# Mutating an antibody Fv against an ABM domain-containing protein

The target, an ABM domain-containing protein from Gammaproteobacteria, poses a problem of mixed chemistry. A binder must cover a largely nonpolar helical surface, a loop with little side chain to grip, and strands bearing both positive and negative charges. All structures and changes in binding described here come from computation, not experiment.

Target sequence: MIVIRIRLKVDQENKHALLTHLKTEVQKNKTLSGCLTYSLYQDVSESNTYLLYEEWDNLESFNLYKNSAEFQKIMIALSPLLAGPPDSVYYDSEIVGP

Starting Fv: VH: EVQLQQSGPELVKPGASVKMSCKASGYTSTELLAHWVKQKPGQGLEWIGYIYLSDGYTKYNEKFKGKATLTSDKSSSTAYMELSSLTSEDSAVYYCARYSYMAYWGQGTLVTVSA VL: DIVMTQSPATLSVTPGDRVSLSCRASQSVFGFLHWYRQKSHESPRLLIKYVSTLESGIPSRFSGSGSGSDFTLSINSVEPEDVGVYYCQNNIMVPATFGSGTKLEIK

Structure prediction before any mutation:
Amino acid sequence: MIVIRIRLKVDQENKHALLTHLKTEVQKNKTLSGCLTYSLYQDVSESNTYLLYEEWDNLESFNLYKNSAEFQKIMIALSPLLAGPPDSVYYDSEIVGP
Amino acid sequence: EVQLQQSGPELVKPGASVKMSCKASGYTSTELLAHWVKQKPGQGLEWIGYIYLSDGYTKYNEKFKGKATLTSDKSSSTAYMELSSLTSEDSAVYYCARYSYMAYWGQGTLVTVSA
Amino acid sequence: DIVMTQSPATLSVTPGDRVSLSCRASQSVFGFLHWYRQKSHESPRLLIKYVSTLESGIPSRFSGSGSGSDFTLSINSVEPEDVGVYYCQNNIMVPATFGSGTKLEIK
């Protein structure tokens, strides 16, 4: 199982636009083949910091998404809205508890 | 107008540490991202890392982990960088820059490491 | 790490020439691509952000284009004040990386 963790920072003036894009992507991507989880969280201590959390069956499924036209469109749309580079980490993981 | 004022030049001996500052003046967002960039004489630009002044969150170029330490004081809009265990390879101009796309740059801080 | 490859390393031109500076990333940077100019003894200055968006106060003779991993900075008619070193930079991921630069000179 592939776990994707992406920390996103947004300037206050771009927050509404960022959330509009990401809320749409979250709803759409939950239905993608191989996508187990696709969720956006806000840091309760820092309201302009978000975590995009994804779980995928395997790396192949994630790579099909990453190479898609839809992924390219969202990355281009988000780039001018972010306050800094996305902080992305990929984990090759197994469930060890409930 | 936003202006970035960096601390003055440093002449230091090998093995020492130096801490430099970068203060923003004018109207700035509290969510400012501060970058640090190294430039050796006659050479290109090398990214060191960034810090968010809002919460102190940092990321480093792996090359500079253990060499550079980034801190900030949000109330004074000041970013700091400390360089440790200095060698001649650390002799360079160090720039700070603000915003994701580095819209504002400081004047640079010259560090000279000399025996 | 994403390697940014710039070419040519040095470009000698006559005022009025149209020039193009190339930047190639080792993988897609999805629009997280910026251009800077550094004049002698000065700090770098942002010219273009997000591939093609001119920074305020930058003359319209500068333009940026490209997508994915291949990018171009164009100067429609070079002026003597355009002398300097031009750097491309990506910030799609950590570490952010700069190209090695293109030095623009007047003959």

HC and LC mark the binder's heavy and light chains, each numbered sequentially; residues without a chain label belong to the target. Each variant is built on and compared with the reference, the best design up to that point.

## 1. HC L33F/LC Y50R

HC L33, in CDR-H1, grazes A83, G84 and P85. LC Y50, in CDR-L2, lies against S79 and P80 and hydrogen-bonds to the S79 backbone. Together the mutations lower computed binding. The phenylalanine meets the loop and K9, while the arginine keeps the packing but loses the hydrogen bond. That loss may contribute, but neither mutation is isolated.

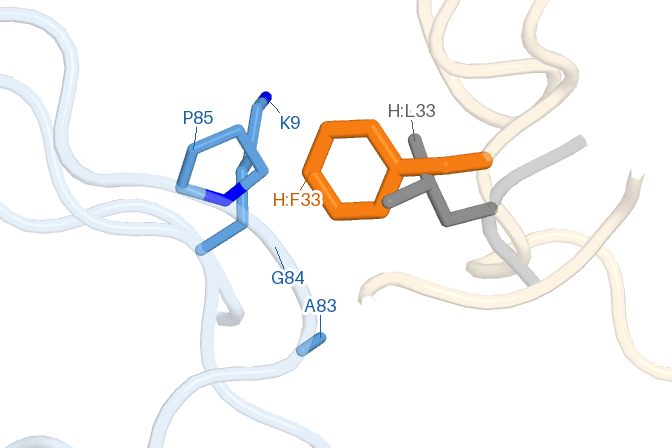
HC L33F beside K9 and A83–P85, with the old side chain gray, the new one orange and target residues blue. Dashes in these pictures mark polar contacts in a single prediction; the description keeps to bonds found in a majority of the models.

## 2. LC F32W

LC F32, in CDR-L1, sits among M75, S79, L82 and P86. Tryptophan is predicted to destabilize the complex. No reliable binding geometry emerges, so any difficulty fitting the larger ring into this particular design is conjecture.

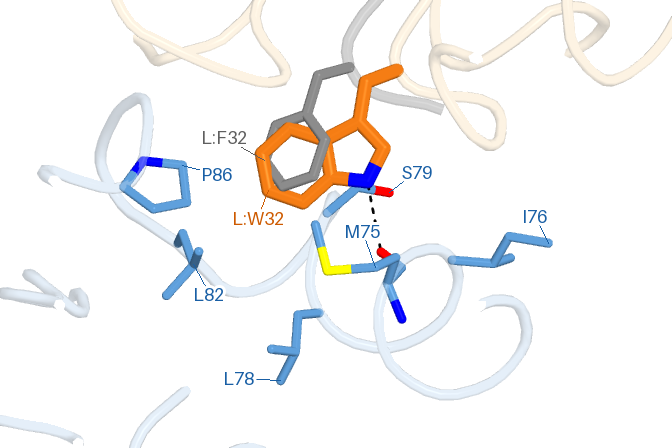
LC F32W with M75, S79, L82 and P86.

## 3. HC Y57P

HC Y57, in CDR-H2, rests against R7 and hydrogen-bonds to D87. With proline, predicted affinity decreases sharply and the binding mode becomes uncertain. Proline cannot reproduce either interaction and may also distort the CDR backbone.

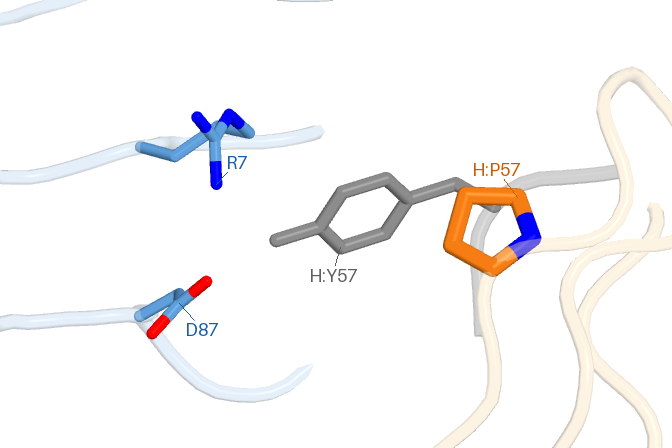
HC Y57P with R7 and D87.

## 4. HC L33Q/LC F32Q

Glutamine replaces both HC L33, at the edge of A83–P85, and LC F32, against M75, S79, L82 and P86. Computed binding goes down steeply, and the Fv cannot be placed reliably. Polar amides probably suit these mostly nonpolar surfaces poorly, although the two effects cannot be separated.

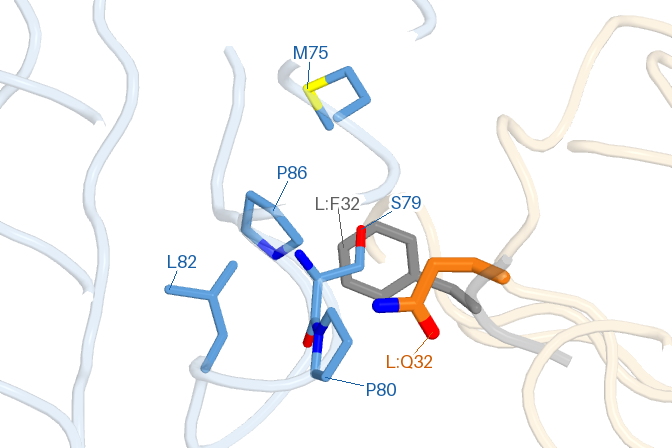
LC F32Q with M75, S79, L82 and P86.

## 5. HC Y50F

HC Y50, in CDR-H2, leans on P85. Removing just its hydroxyl is predicted to be very harmful, leaving no dependable model of the complex. The contacts do not explain this, since the tyrosine shows no hydrogen bond to the target.

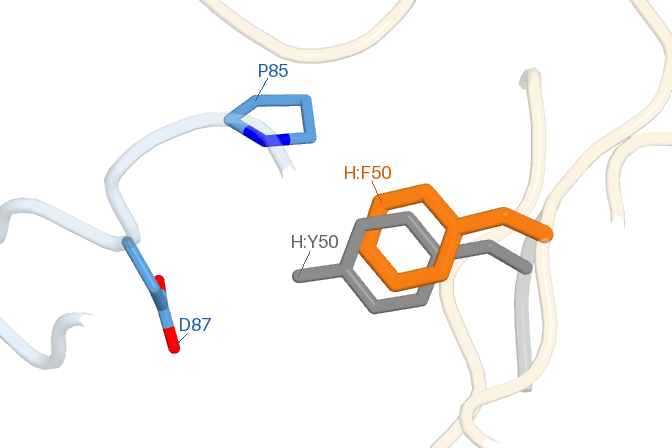
HC Y50F with P85 and D87.

## 6. LC N91M

LC N91, in CDR-L3, also contacts P85. Methionine is expected to enhance affinity, and this variant becomes the reference. The P85 contact persists, although LC Y50 loses its hydrogen bond to the S79 backbone. A flexible, nonpolar side chain plausibly matches the proline ring better than an amide does.

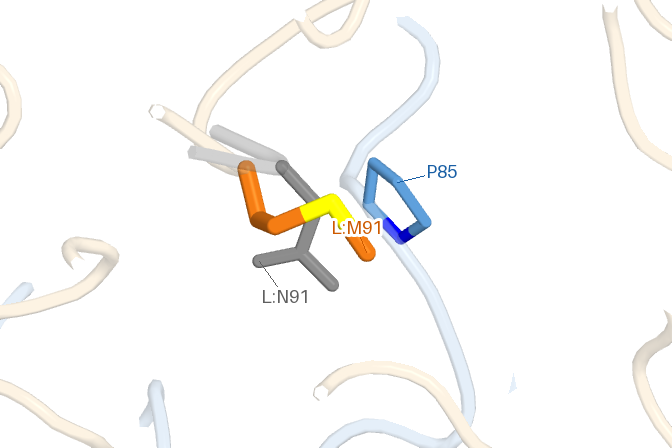
LC N91M beside P85.

## 7. HC S100H

HC S100, in CDR-H3, lies against A83 and G84. Histidine leaves predicted affinity about the same and is not kept. It hydrogen-bonds to the backbone of L82 and A83, and LC Y50 regains its bond to S79. The cost of burying polar groups, or a new like-charge approach between HC E31 and E46, may offset these gains.

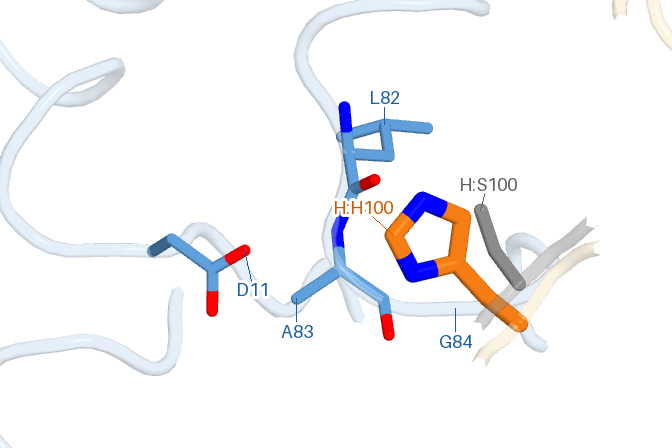
HC S100H with D11, L82, A83 and G84.

## 8. HC Y50N/Y57W

Two CDR-H2 tyrosines change: HC Y50, on P85, and HC Y57, which spans R7 and D87. The pair is predicted to destabilize the complex severely, and no trustworthy arrangement results. The earlier sensitivity of HC Y50 suggests that its loss could suffice, leaving the tryptophan's effect unknown.

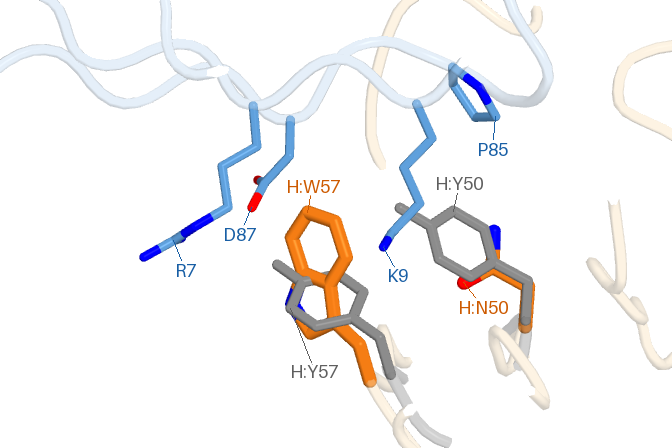
HC Y50N/Y57W with R7, K9, P85 and D87.

## 9. LC F32W

This mutation returns, now alongside LC M91, in a reference where LC F32 contacts S79, L82 and P86. It is predicted to be harmless but offers no advantage, so phenylalanine stays. The indole preserves those contacts and hydrogen-bonds to the M75 backbone. The contrast with variant 2 suggests that tolerance of the larger ring depends on the residue at LC 91.

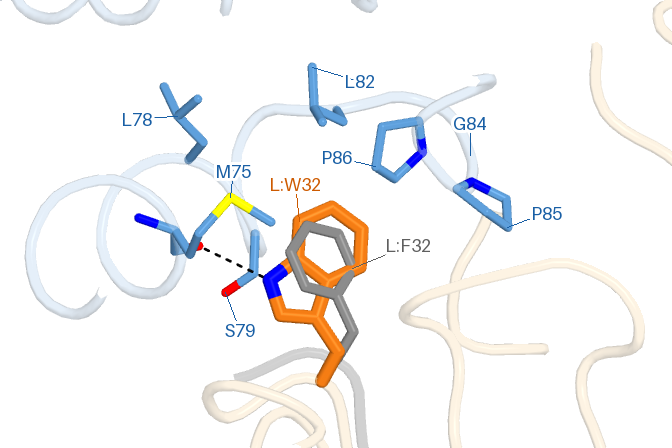
LC F32W with M75, S79, L82, G84, P85 and P86.

## 10. HC Y50F

The tyrosine on P85 again loses its hydroxyl, this time with LC M91 present. Computed binding falls sharply, and the docking is again unresolved. The hydroxyl may support the antibody's own structure, a role that target contacts would not reveal.

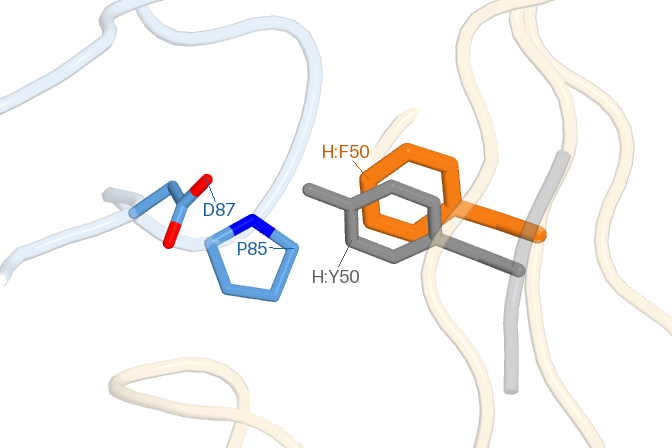
HC Y50F near P85 and D87.

## 11. HC L33Y/Y57A

HC L33 only brushes A83–P85, whereas HC Y57 engages R7 and D87. The combination is expected to reduce affinity. The new tyrosine reaches K9, A83 and G84, but the alanine makes no persistent contact, and HC K59 no longer lies against D87. Weaker coverage of the charged strands is a likely cause, though the larger residue at HC 33 could contribute.

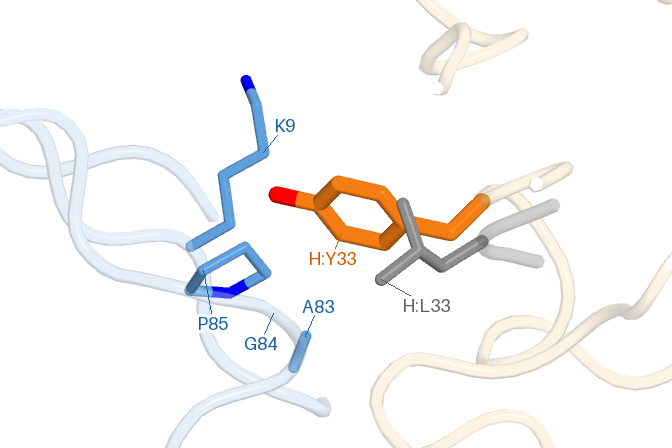
HC L33Y with K9, A83, G84 and P85.

## 12. LC G31N

LC G31, in CDR-L1, makes only glancing contact with I76 and S79. With asparagine, predicted affinity increases greatly, and the variant becomes the reference. The new side chain rests on I76 and hydrogen-bonds to S79. It probably fills space that glycine leaves empty while giving its amide a polar partner.

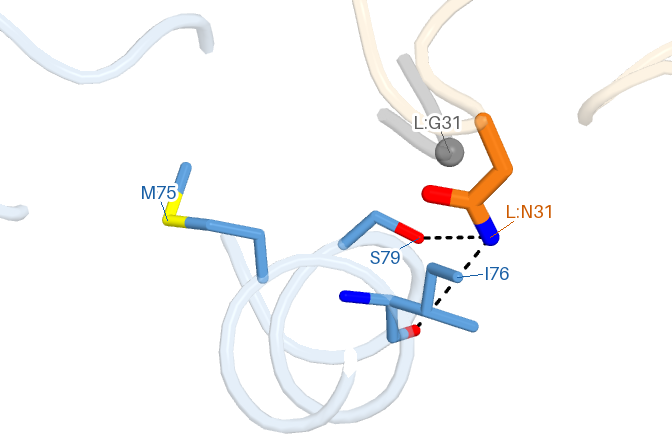
LC G31N with M75, I76 and S79.

## 13. HC Y57F/LC N31T

HC Y57 contacts R7 and hydrogen-bonds to D87; LC N31 contacts I76 and hydrogen-bonds to S79. Changing both is predicted to be very harmful, and no credible complex is obtained. Phenylalanine lacks the hydroxyl for D87, and the shorter, branched threonine may miss S79. Either change could be responsible.

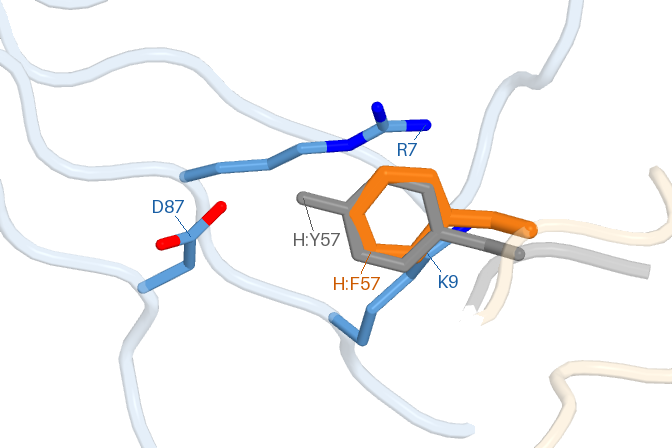
HC Y57F with R7, K9 and D87.

## 14. HC L32I/LC I92L

HC L32, in CDR-H1, has no lasting target contact, and LC I92, in CDR-L3, skims M75, P85 and P86. Computed binding goes up, and both mutations enter the reference. HC I32 now meets K9, while LC L92 remains peripheral. Contact with the aliphatic part of the lysine may help, but the gain belongs to the pair.

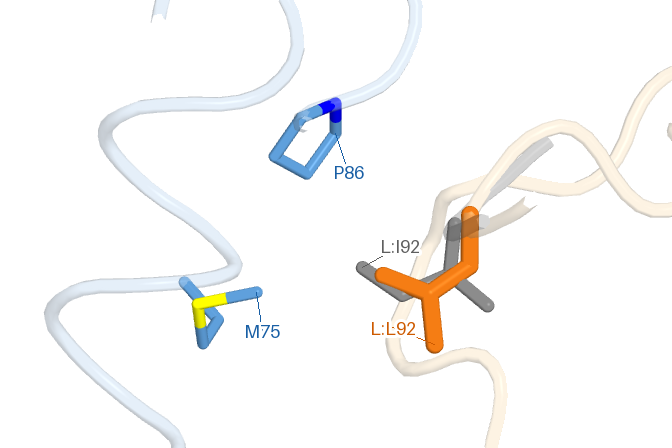
LC I92L with M75 and P86.

## 15. HC S100H

In the current reference, HC S100 contacts G84. Histidine again makes no appreciable difference to computed binding, and serine is retained. The ring covers A83–P85 and hydrogen-bonds to the L82 backbone, perhaps only repaying the cost of displacing water.

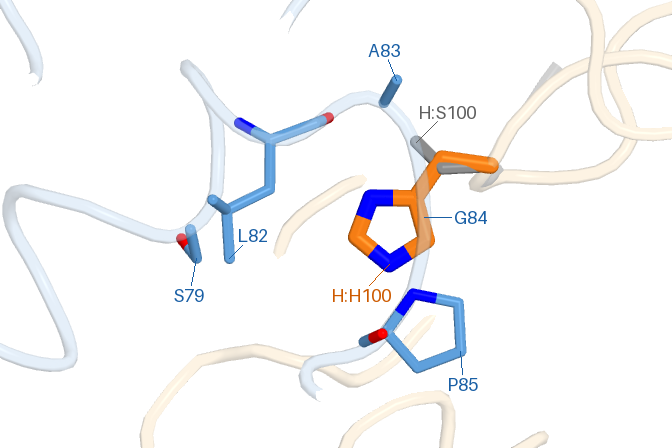
HC S100H with S79 and L82–P85.

## The final design and what the target favors

The best design is variant 14, carrying HC L32I and LC G31N/N91M/I92L. Its modelled interface is confident, and its predicted affinity is far above that of the starting Fv.

Final Fv: VH: EVQLQQSGPELVKPGASVKMSCKASGYTSTEILAHWVKQKPGQGLEWIGYIYLSDGYTKYNEKFKGKATLTSDKSSSTAYMELSSLTSEDSAVYYCARYSYMAYWGQGTLVTVSA VL: DIVMTQSPATLSVTPGDRVSLSCRASQSVFNFLHWYRQKSHESPRLLIKYVSTLESGIPSRFSGSGSGSDFTLSINSVEPEDVGVYYCQNMLMVPATFGSGTKLEIK

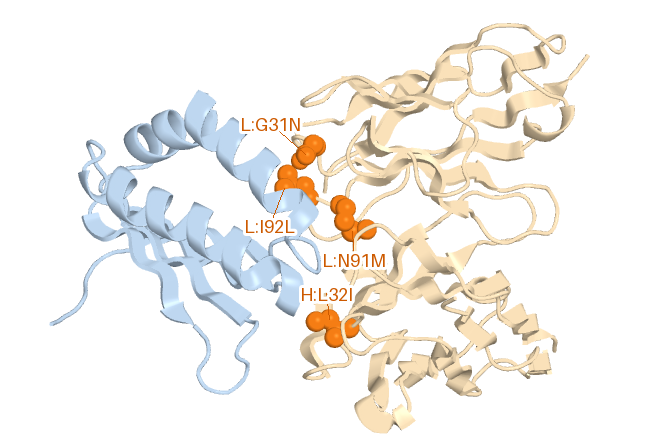
The final complex, with the target pale blue, the binder pale orange and side chains that differ from the start as orange spheres.

On the helical surface, the predictions favor asparagine at LC 31, where it hydrogen-bonds to S79 and the I76 backbone, and an aromatic ring at LC 32, preferably phenylalanine. LC F30 covers F71, Q72 and M75 but is never varied. At P85, they favor nonpolar methionine at LC 91 and tyrosine, hydroxyl included, at HC 50.

On the charged strands, they support keeping HC Y57 between R7 and D87, although only proline is tested there alone. The modelled salt bridges from HC D55 to R7 and K9, and from HC K59 to D87, are likewise present in the final design but untested. HC I32 and LC L92 are favored as a pair.

The predictions argue against replacing HC Y50 or placing proline at HC 57. Every variant that changes HC L33 also lowers computed binding, though always with a second mutation. Extra backbone hydrogen bonds from HC H100 or LC W32 bring no predicted gain.